Designing a nanobody against the adhesin SfmF

How does a binder grip a surface made mostly of small, polar side chains? This site on SfmF, a fimbrial-like adhesin from Enterobacterales, spans strands and loops rich in serine and threonine, with scattered charges and a few nonpolar patches. Polar groups are already comfortable in water, so a binder must offer them well-placed partners.

Target sequence: MNTLLKHSSLALLIMTAGYNAAMAAVNINITGRVIASPCEVNNNLSNLDVNLGQNIQASTLAAAGAGTTPTPFNLELKSCPVGTDNVKVTFTGTAAAAPQTDMYMNTGVATPLAVELSSGSTILGNNSSLTQPVLSDRSVTYALSARAVTSTGNVTTGSIAAVVQADFTYN

Starting nanobody: DVQLQASGGGSVQAGGSLRLSCVASQNLDNNVPVGWYRQVPGSQRERVALIFGSKTEYAGSVEGRFTISRDNAKNSIYLQMNNLKPEDSAVYYCRAFSSEEYWGQGTQVTVSS

Computed backbone of the complex, before any changes:
Amino acid sequence: MNTLLKHSSLALLIMTAGYNAAMAAVNINITGRVIASPCEVNNNLSNLDVNLGQNIQASTLAAAGAGTTPTPFNLELKSCPVGTDNVKVTFTGTAAAAPQTDMYMNTGVATPLAVELSSGSTILGNNSSLTQPVLSDRSVTYALSARAVTSTGNVTTGSIAAVVQADFTYN
Amino acid sequence: DVQLQASGGGSVQAGGSLRLSCVASQNLDNNVPVGWYRQVPGSQRERVALIFGSKTEYAGSVEGRFTISRDNAKNSIYLQMNNLKPEDSAVYYCRAFSSEEYWGQGTQVTVSS
């Protein structure tokens, strides 16, 4: 009885079944750590999806330092209990290579580029954070933007993908 | 991180007015909430005013008497305090909401009856 051949066949099936590629999108997976009384995060959705565009022209990213138009989006908390006055979000992800270490690595096919997360003029790289007050309606809003940025230009066609984890600290 | 310095405090008679100023060490924009807080010795700091984009909020005890404003070109935040009362006497601090909490030195407001 040759059980080793069965394990070899199973290993090949696992390798082929494991391929998953993100196409033309930026995904933000939001997680939380509860320290004080928590708020309702992102309408109880586990993902906040940000699409930078399906039709980004290669000419937009031809020059060194070029970037796409920022795509605005909100990360919202609601129903914050009385006693929760501020909420800190901490962003984590894979930093892009120098010189874009304040941005996130693109895991899609288009290269060379990185994904920039920002709030206004503040760039939100790996291990960055923001603190926002709880408003009188018991809500918190992080007004964010994402864009693709190239250090060297001449970006090849393909997908853009990055995953940024958000952790919350309630105060 | 953002450093803030409050100024413009002083002594005033009840019913008087003061204008507090706060200068930030870095550029601010409308996405950065900014606020004024006050503290009486032995108490926690209380938020008295907040501005975030086009929204303003005030503590009930100061609404109608205090006005928060910002001038992003000067990296400055202001608190106009009118019709001051003895219970408004406190150390006043300004805050911009960034990653870290920094209060700096406050400015003393003393309102005499």

Every structure and binding verdict here is computed, not measured. Residues are numbered sequentially along each chain, not by an antibody scheme, and all mutations are in the binder.

At the start, binder Pro33, Leu50 and Phe97 gather around target Pro133. Binder Asp29, Arg47, Glu57 and Ser98 hydrogen-bond to target Ser121, Val134, Ser136 and Thr131, respectively. This design is the first running best.

1. The predicted effect of p.Asn31Met/p.Ser99Tyr on binding is detrimental. In CDR1, Asn31 only grazes the target, and methionine keeps faint contact with just target Gln132 and Ala143. In CDR3, tyrosine brushes target Ser129 and Leu130 as lightly as serine does. The added bulk finds no firm hold, though these contacts do not explain the decline.

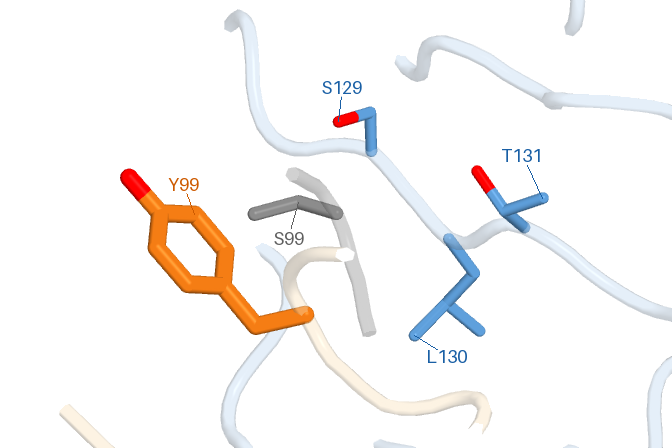
The p.Ser99Tyr mutation near target Ser129, Leu130 and Thr131, with the old side chain gray, the new one orange and target residues blue. Only one of the repeated predictions is pictured each time, with dashes for its possible hydrogen bonds; the text counts only contacts that most of the models share.

2. If p.Leu50Arg/p.Ser98Gly goes ahead, the running best is expected to remain the better binder. Arg50 in CDR2 still rests on target Pro133, and Gly98 keeps the backbone bond to target Thr131. Binder Glu100 gains a salt bridge to target Lys88, but binder Arg47 and Glu57 lose contacts along the target's Val134–Ser136 loop. A charge beside nonpolar proline, or a floppier CDR3, could be responsible.

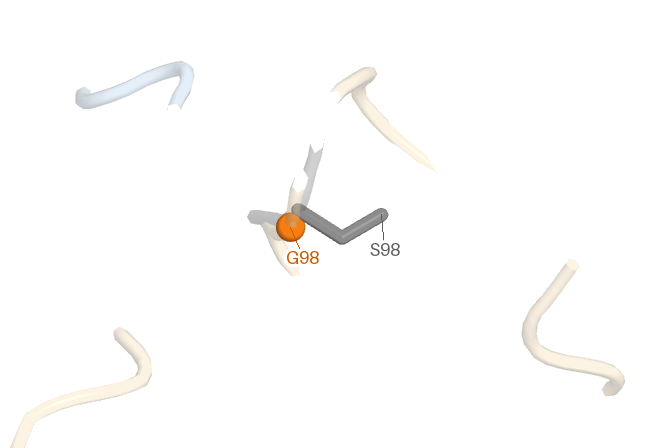
The p.Ser98Gly mutation, with no target residue near enough to draw.

3. Comparing p.Asp29Val/p.Phe97Gly with the running best, the predicted advantage goes to the running best. Valine in CDR1 cannot make aspartate's hydrogen bonds to target Ser121. Glycine in CDR3 removes the ring lying across target Thr131, Gln132 and Pro133. New bonds from the binder framework to target Asp85 and Asn86 apparently fail to compensate.

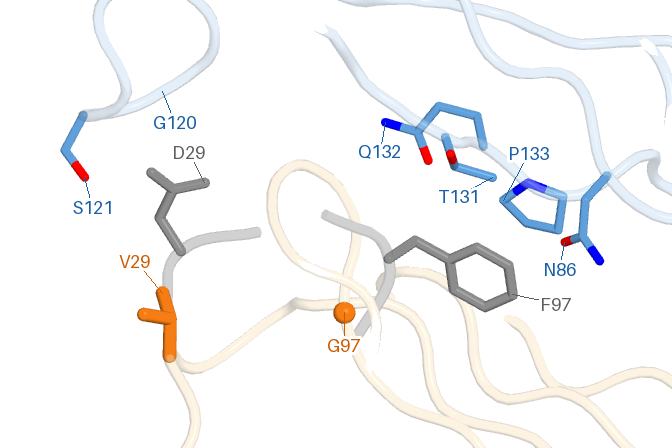
The p.Phe97Gly and p.Asp29Val mutations, with target residues including Ser121, Thr131, Gln132 and Pro133.

4. For p.Asp29Gly/p.Glu57Pro, predicted affinity is severely compromised. No reliable complex emerges, so the new contacts are unknown. The pair removes the carboxylates that bond to target Ser121 and Ser136, and proline may also distort CDR2.

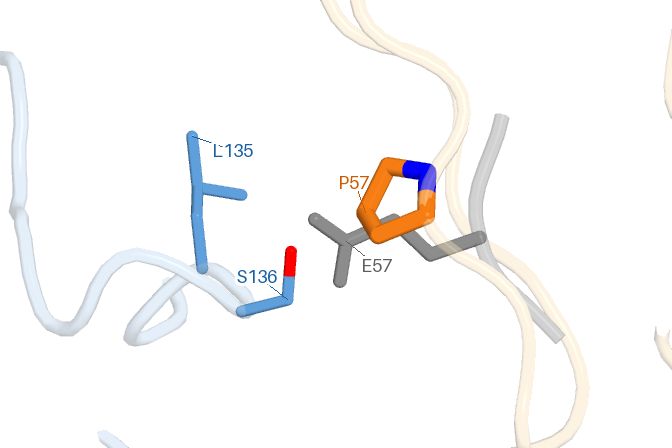
The p.Glu57Pro mutation beside target Leu135 and Ser136.

5. The p.Asn31Pro mutant is predicted to be about as able to bind as the running best. Proline settles against target Gly120, where asparagine makes only glancing contact, and binder Phe52 meets target Thr141. Asn31 seems to contribute little at this stage. The running best stays.

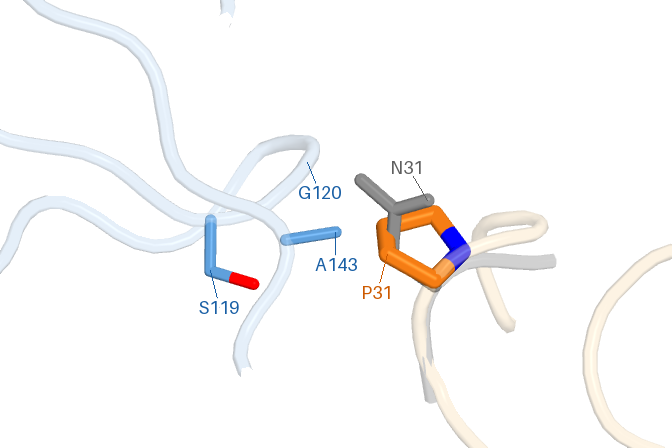
The p.Asn31Pro mutation near target Ser119, Gly120 and Ala143.

6. With p.Glu100Asp, the modelled interaction is greatly reinforced. Glu100 in CDR3 has no steady partner, whereas aspartate, one methylene shorter, forms a salt bridge with target Lys88. Binder Arg95 also pairs with target Asp85, binder Asn31 bonds to target Ser119, and binder Ser99's backbone bonds to target Thr131. The shorter side chain probably places its charge in a way that lets the whole interface settle. This becomes the running best.

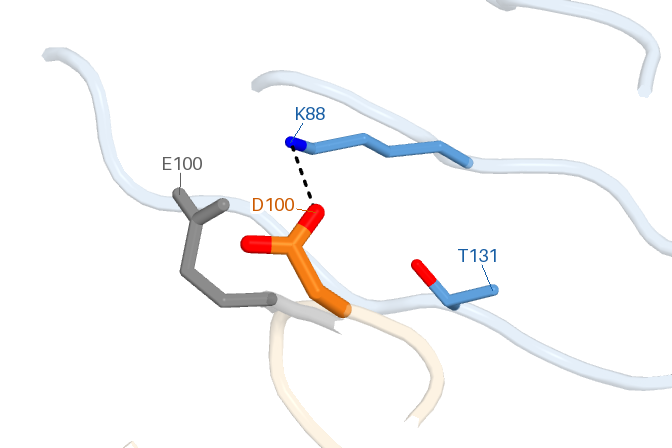
The p.Glu100Asp mutation with target Lys88 and Thr131.

7. The effect of p.Glu101Leu on binding is computed to be unfavorable. Glu101 in CDR3 sits near target Asp85, a like charge, and leucine replaces that repulsion with contacts to target Asn86 and Thr131. However, the binder's Arg95 salt bridge goes, as do its hydrogen bonds to target Ser119 and Ser129. A bulky, greasy group may unsettle this polar neighborhood.

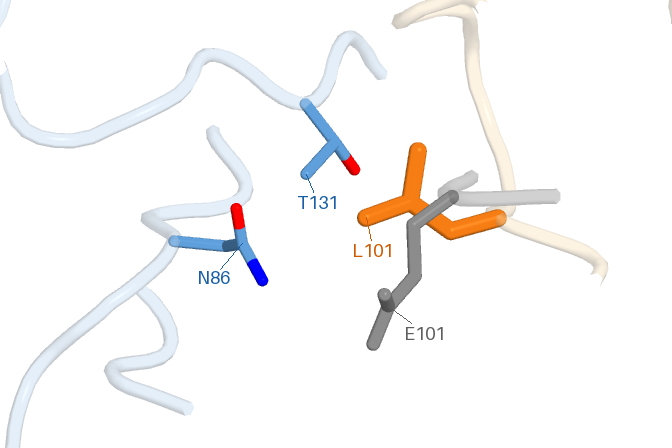
The p.Glu101Leu mutation beside target Asn86 and Thr131.

8. If p.Asp29Met is adopted, the running best is predicted to be the better binder by far. Methionine finds no lasting contact and gives up both bonds to target Ser121. Binder Asn31, Arg95 and Ser98 lose polar contacts too. This lone mutation suggests that Asp29 steadies much more than its own corner.

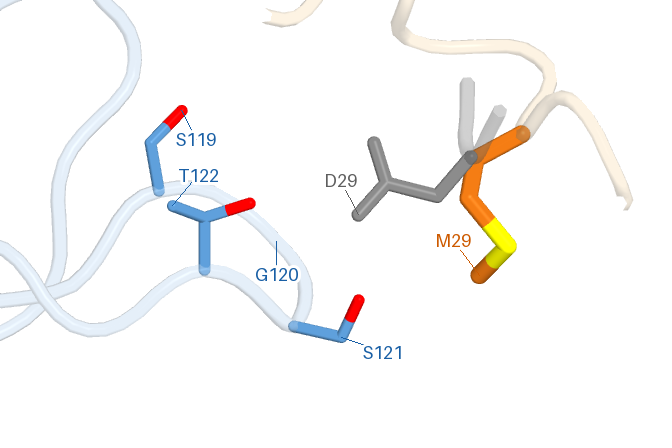
The p.Asp29Met mutation by the target loop from Ser119 to Thr122.

9. Setting p.Leu50Tyr/p.Phe97Trp against the running best gives a large predicted advantage to the running best. Tyr50 keeps target Pro133 and adds Leu135. Trp97 covers the same patch as phenylalanine and hydrogen-bonds to target Asn86. Yet binder Arg95 parts from target Asp85. The larger rings may shift the binder, although the local contacts give little hint of so large a drop.

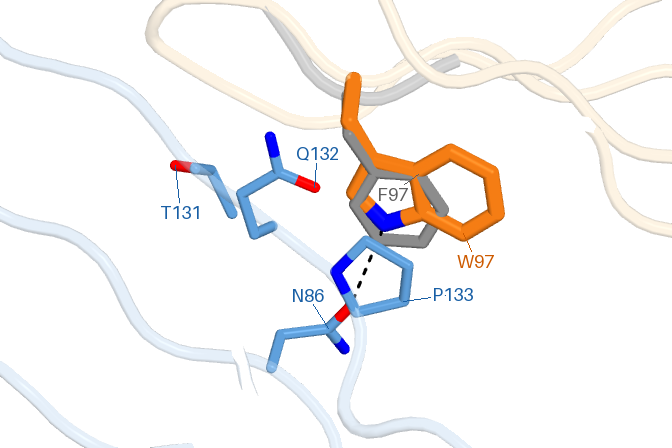
The p.Phe97Trp mutation with target Asn86, Thr131, Gln132 and Pro133.

10. For p.Glu57Leu/p.Ser98Thr, computed affinity is badly compromised, and the binder cannot be placed with confidence. Leucine cannot reproduce glutamate's hydrogen bonds to target Ser136. Threonine adds a branch where the binder backbone pairs with target Thr131. Either could matter.

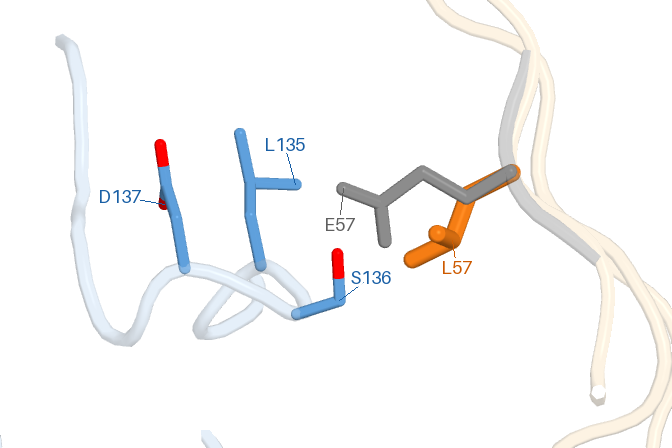
The p.Glu57Leu mutation near target Leu135, Ser136 and Asp137, with the mutant overlaid on the earlier design's pose.

11. The p.Phe97His mutant is expected to be far less able to bind, and its docking is uncertain. Phenylalanine lies against target Asn86, Thr131, Gln132 and Pro133. Histidine keeps a ring but is smaller and more polar, so it probably fills this spot poorly.

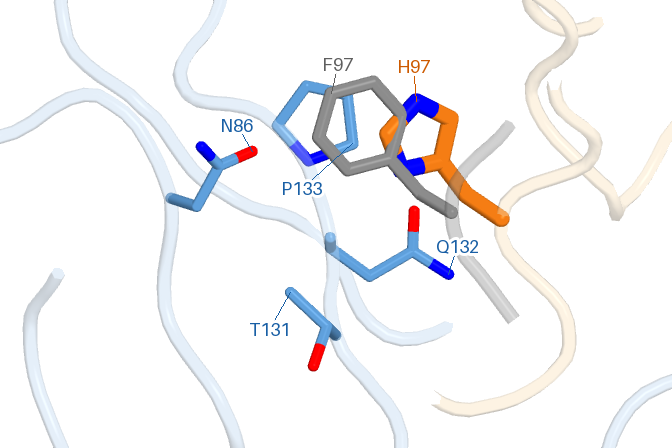
The p.Phe97His mutation by target Asn86, Thr131, Gln132 and Pro133.

12. With p.Asn31Ile/p.Ser99Pro, the predicted interaction is deeply undermined. In the running best, Asn31 hydrogen-bonds to target Ser119 and the Ala143 backbone; isoleucine merely leans on Ser119. Pro99 keeps a backbone bond to target Thr131 but loses the one to Ser129, plausibly because proline has no amide hydrogen. Binder Ser98's backbone bond and Arg95's salt bridge also disappear.

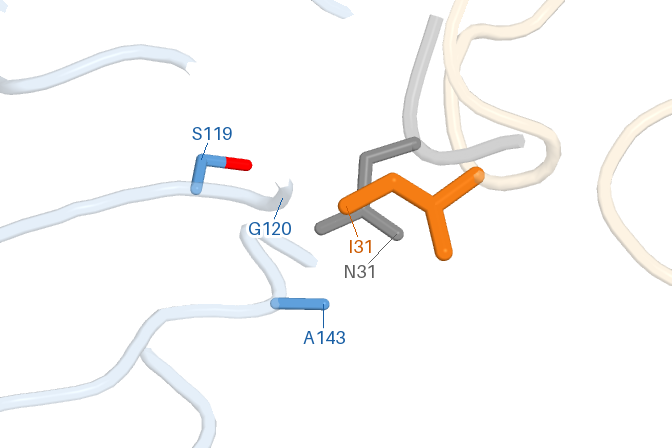
The p.Asn31Ile mutation near target Ser119, Gly120 and Ala143.

13. The modelled effect of p.Asp100Ser on binding is strongly detrimental. Neutral serine loses the salt bridge to target Lys88, and over in CDR1, Asp29 and Asn31 lose their bonds to target Ser121 and Ser119. Taken with the glutamate result, this suggests that both charge and length matter.

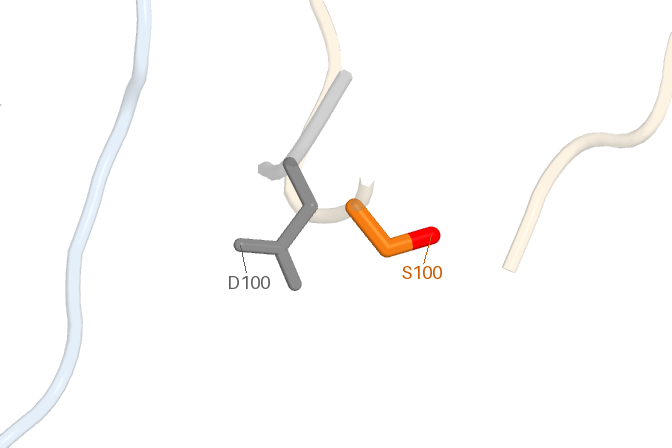
The p.Asp100Ser mutation, with the old binder overlaid on the new pose and no target residue near enough to draw.

14. If p.Lys55Arg/p.Glu101Ser goes ahead, the running best is predicted to be outperformed. Lys55 in CDR2 has no stable contact, while arginine, with its flat charged tip, lies on target Leu135 and forms a salt bridge with target Asp137. Ser101 removes the like charge near target Asp85 without leucine's bulk, only brushing target Thr131. Either mutation or both may help, and the pair is carried forward.

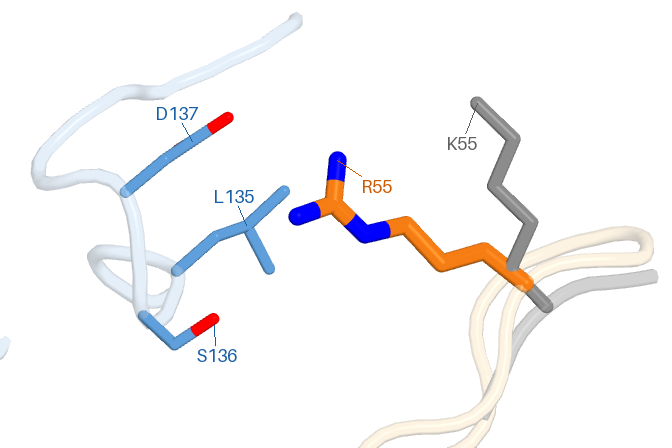
The p.Lys55Arg mutation with target Leu135, Ser136 and Asp137.

15. Between p.Ser99Thr/p.Ser101Leu and the running best, the predicted advantage lies heavily with the running best. Thr99 loses serine's backbone bonds to target Ser129 and Thr131. Leu101 presses on target Thr131, and binder Asn31 loses its hold on target Ser119, Gly120 and Ala143. Extra bulk may be pushing CDR3 out of place.

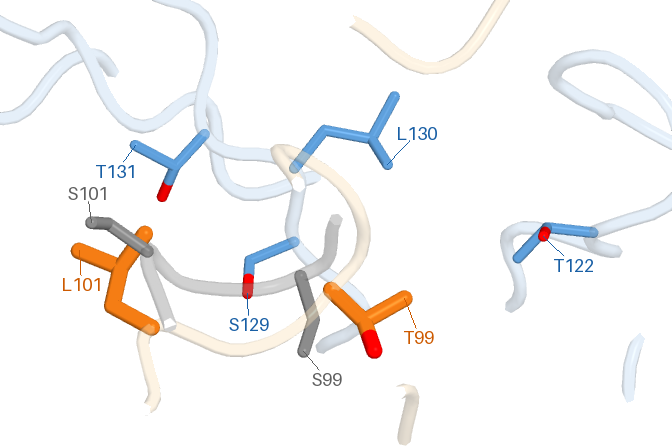
The p.Ser99Thr and p.Ser101Leu mutations with target Thr122, Ser129, Leu130 and Thr131.

The best design overall is mutant 14, carrying p.Lys55Arg/p.Glu100Asp/p.Glu101Ser. Its interface is confidently modelled, and it is predicted to bind far better than the start.

Final sequence: DVQLQASGGGSVQAGGSLRLSCVASQNLDNNVPVGWYRQVPGSQRERVALIFGSRTEYAGSVEGRFTISRDNAKNSIYLQMNNLKPEDSAVYYCRAFSSDSYWGQGTQVTVSS

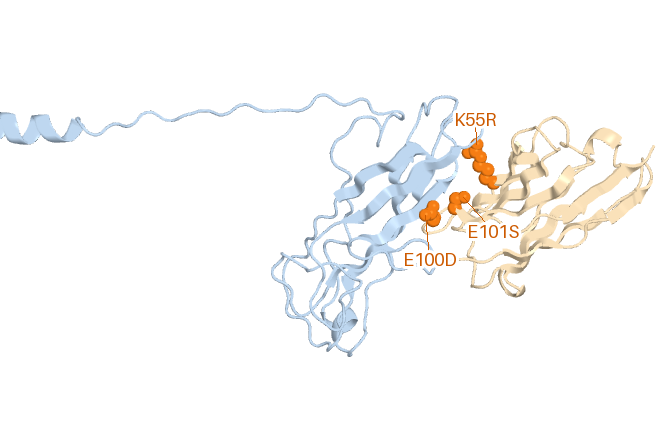
The final complex, with the target pale blue, the binder pale orange and side chains that differ from the start as orange spheres.

The predictions favor a modest nonpolar center surrounded by well-placed polar groups. Binder Phe97, alongside Pro33 and Leu50, covers the target's Thr131–Pro133 stretch. Single mutations most clearly support Phe97, Asp29 at target Ser121, and Asp100 at target Lys88.

Around these, the favored design pairs binder Arg95 and Arg55 with target Asp85 and Asp137, and keeps hydrogen bonds from binder Asn31, Arg47 and Glu57 to target Ser119, Val134 and Ser136. Small serines at binder positions 98 and 99 accompany backbone bonds to the target strand, and another at 101 keeps negative charge away from target Asp85.

The predictions discourage replacing the binder's anchoring carboxylates with neutral groups, putting leucine at 101 and, more tentatively, enlarging its central side chains or CDR3 serines. Here, a new contact seldom appears to repay a broken polar network.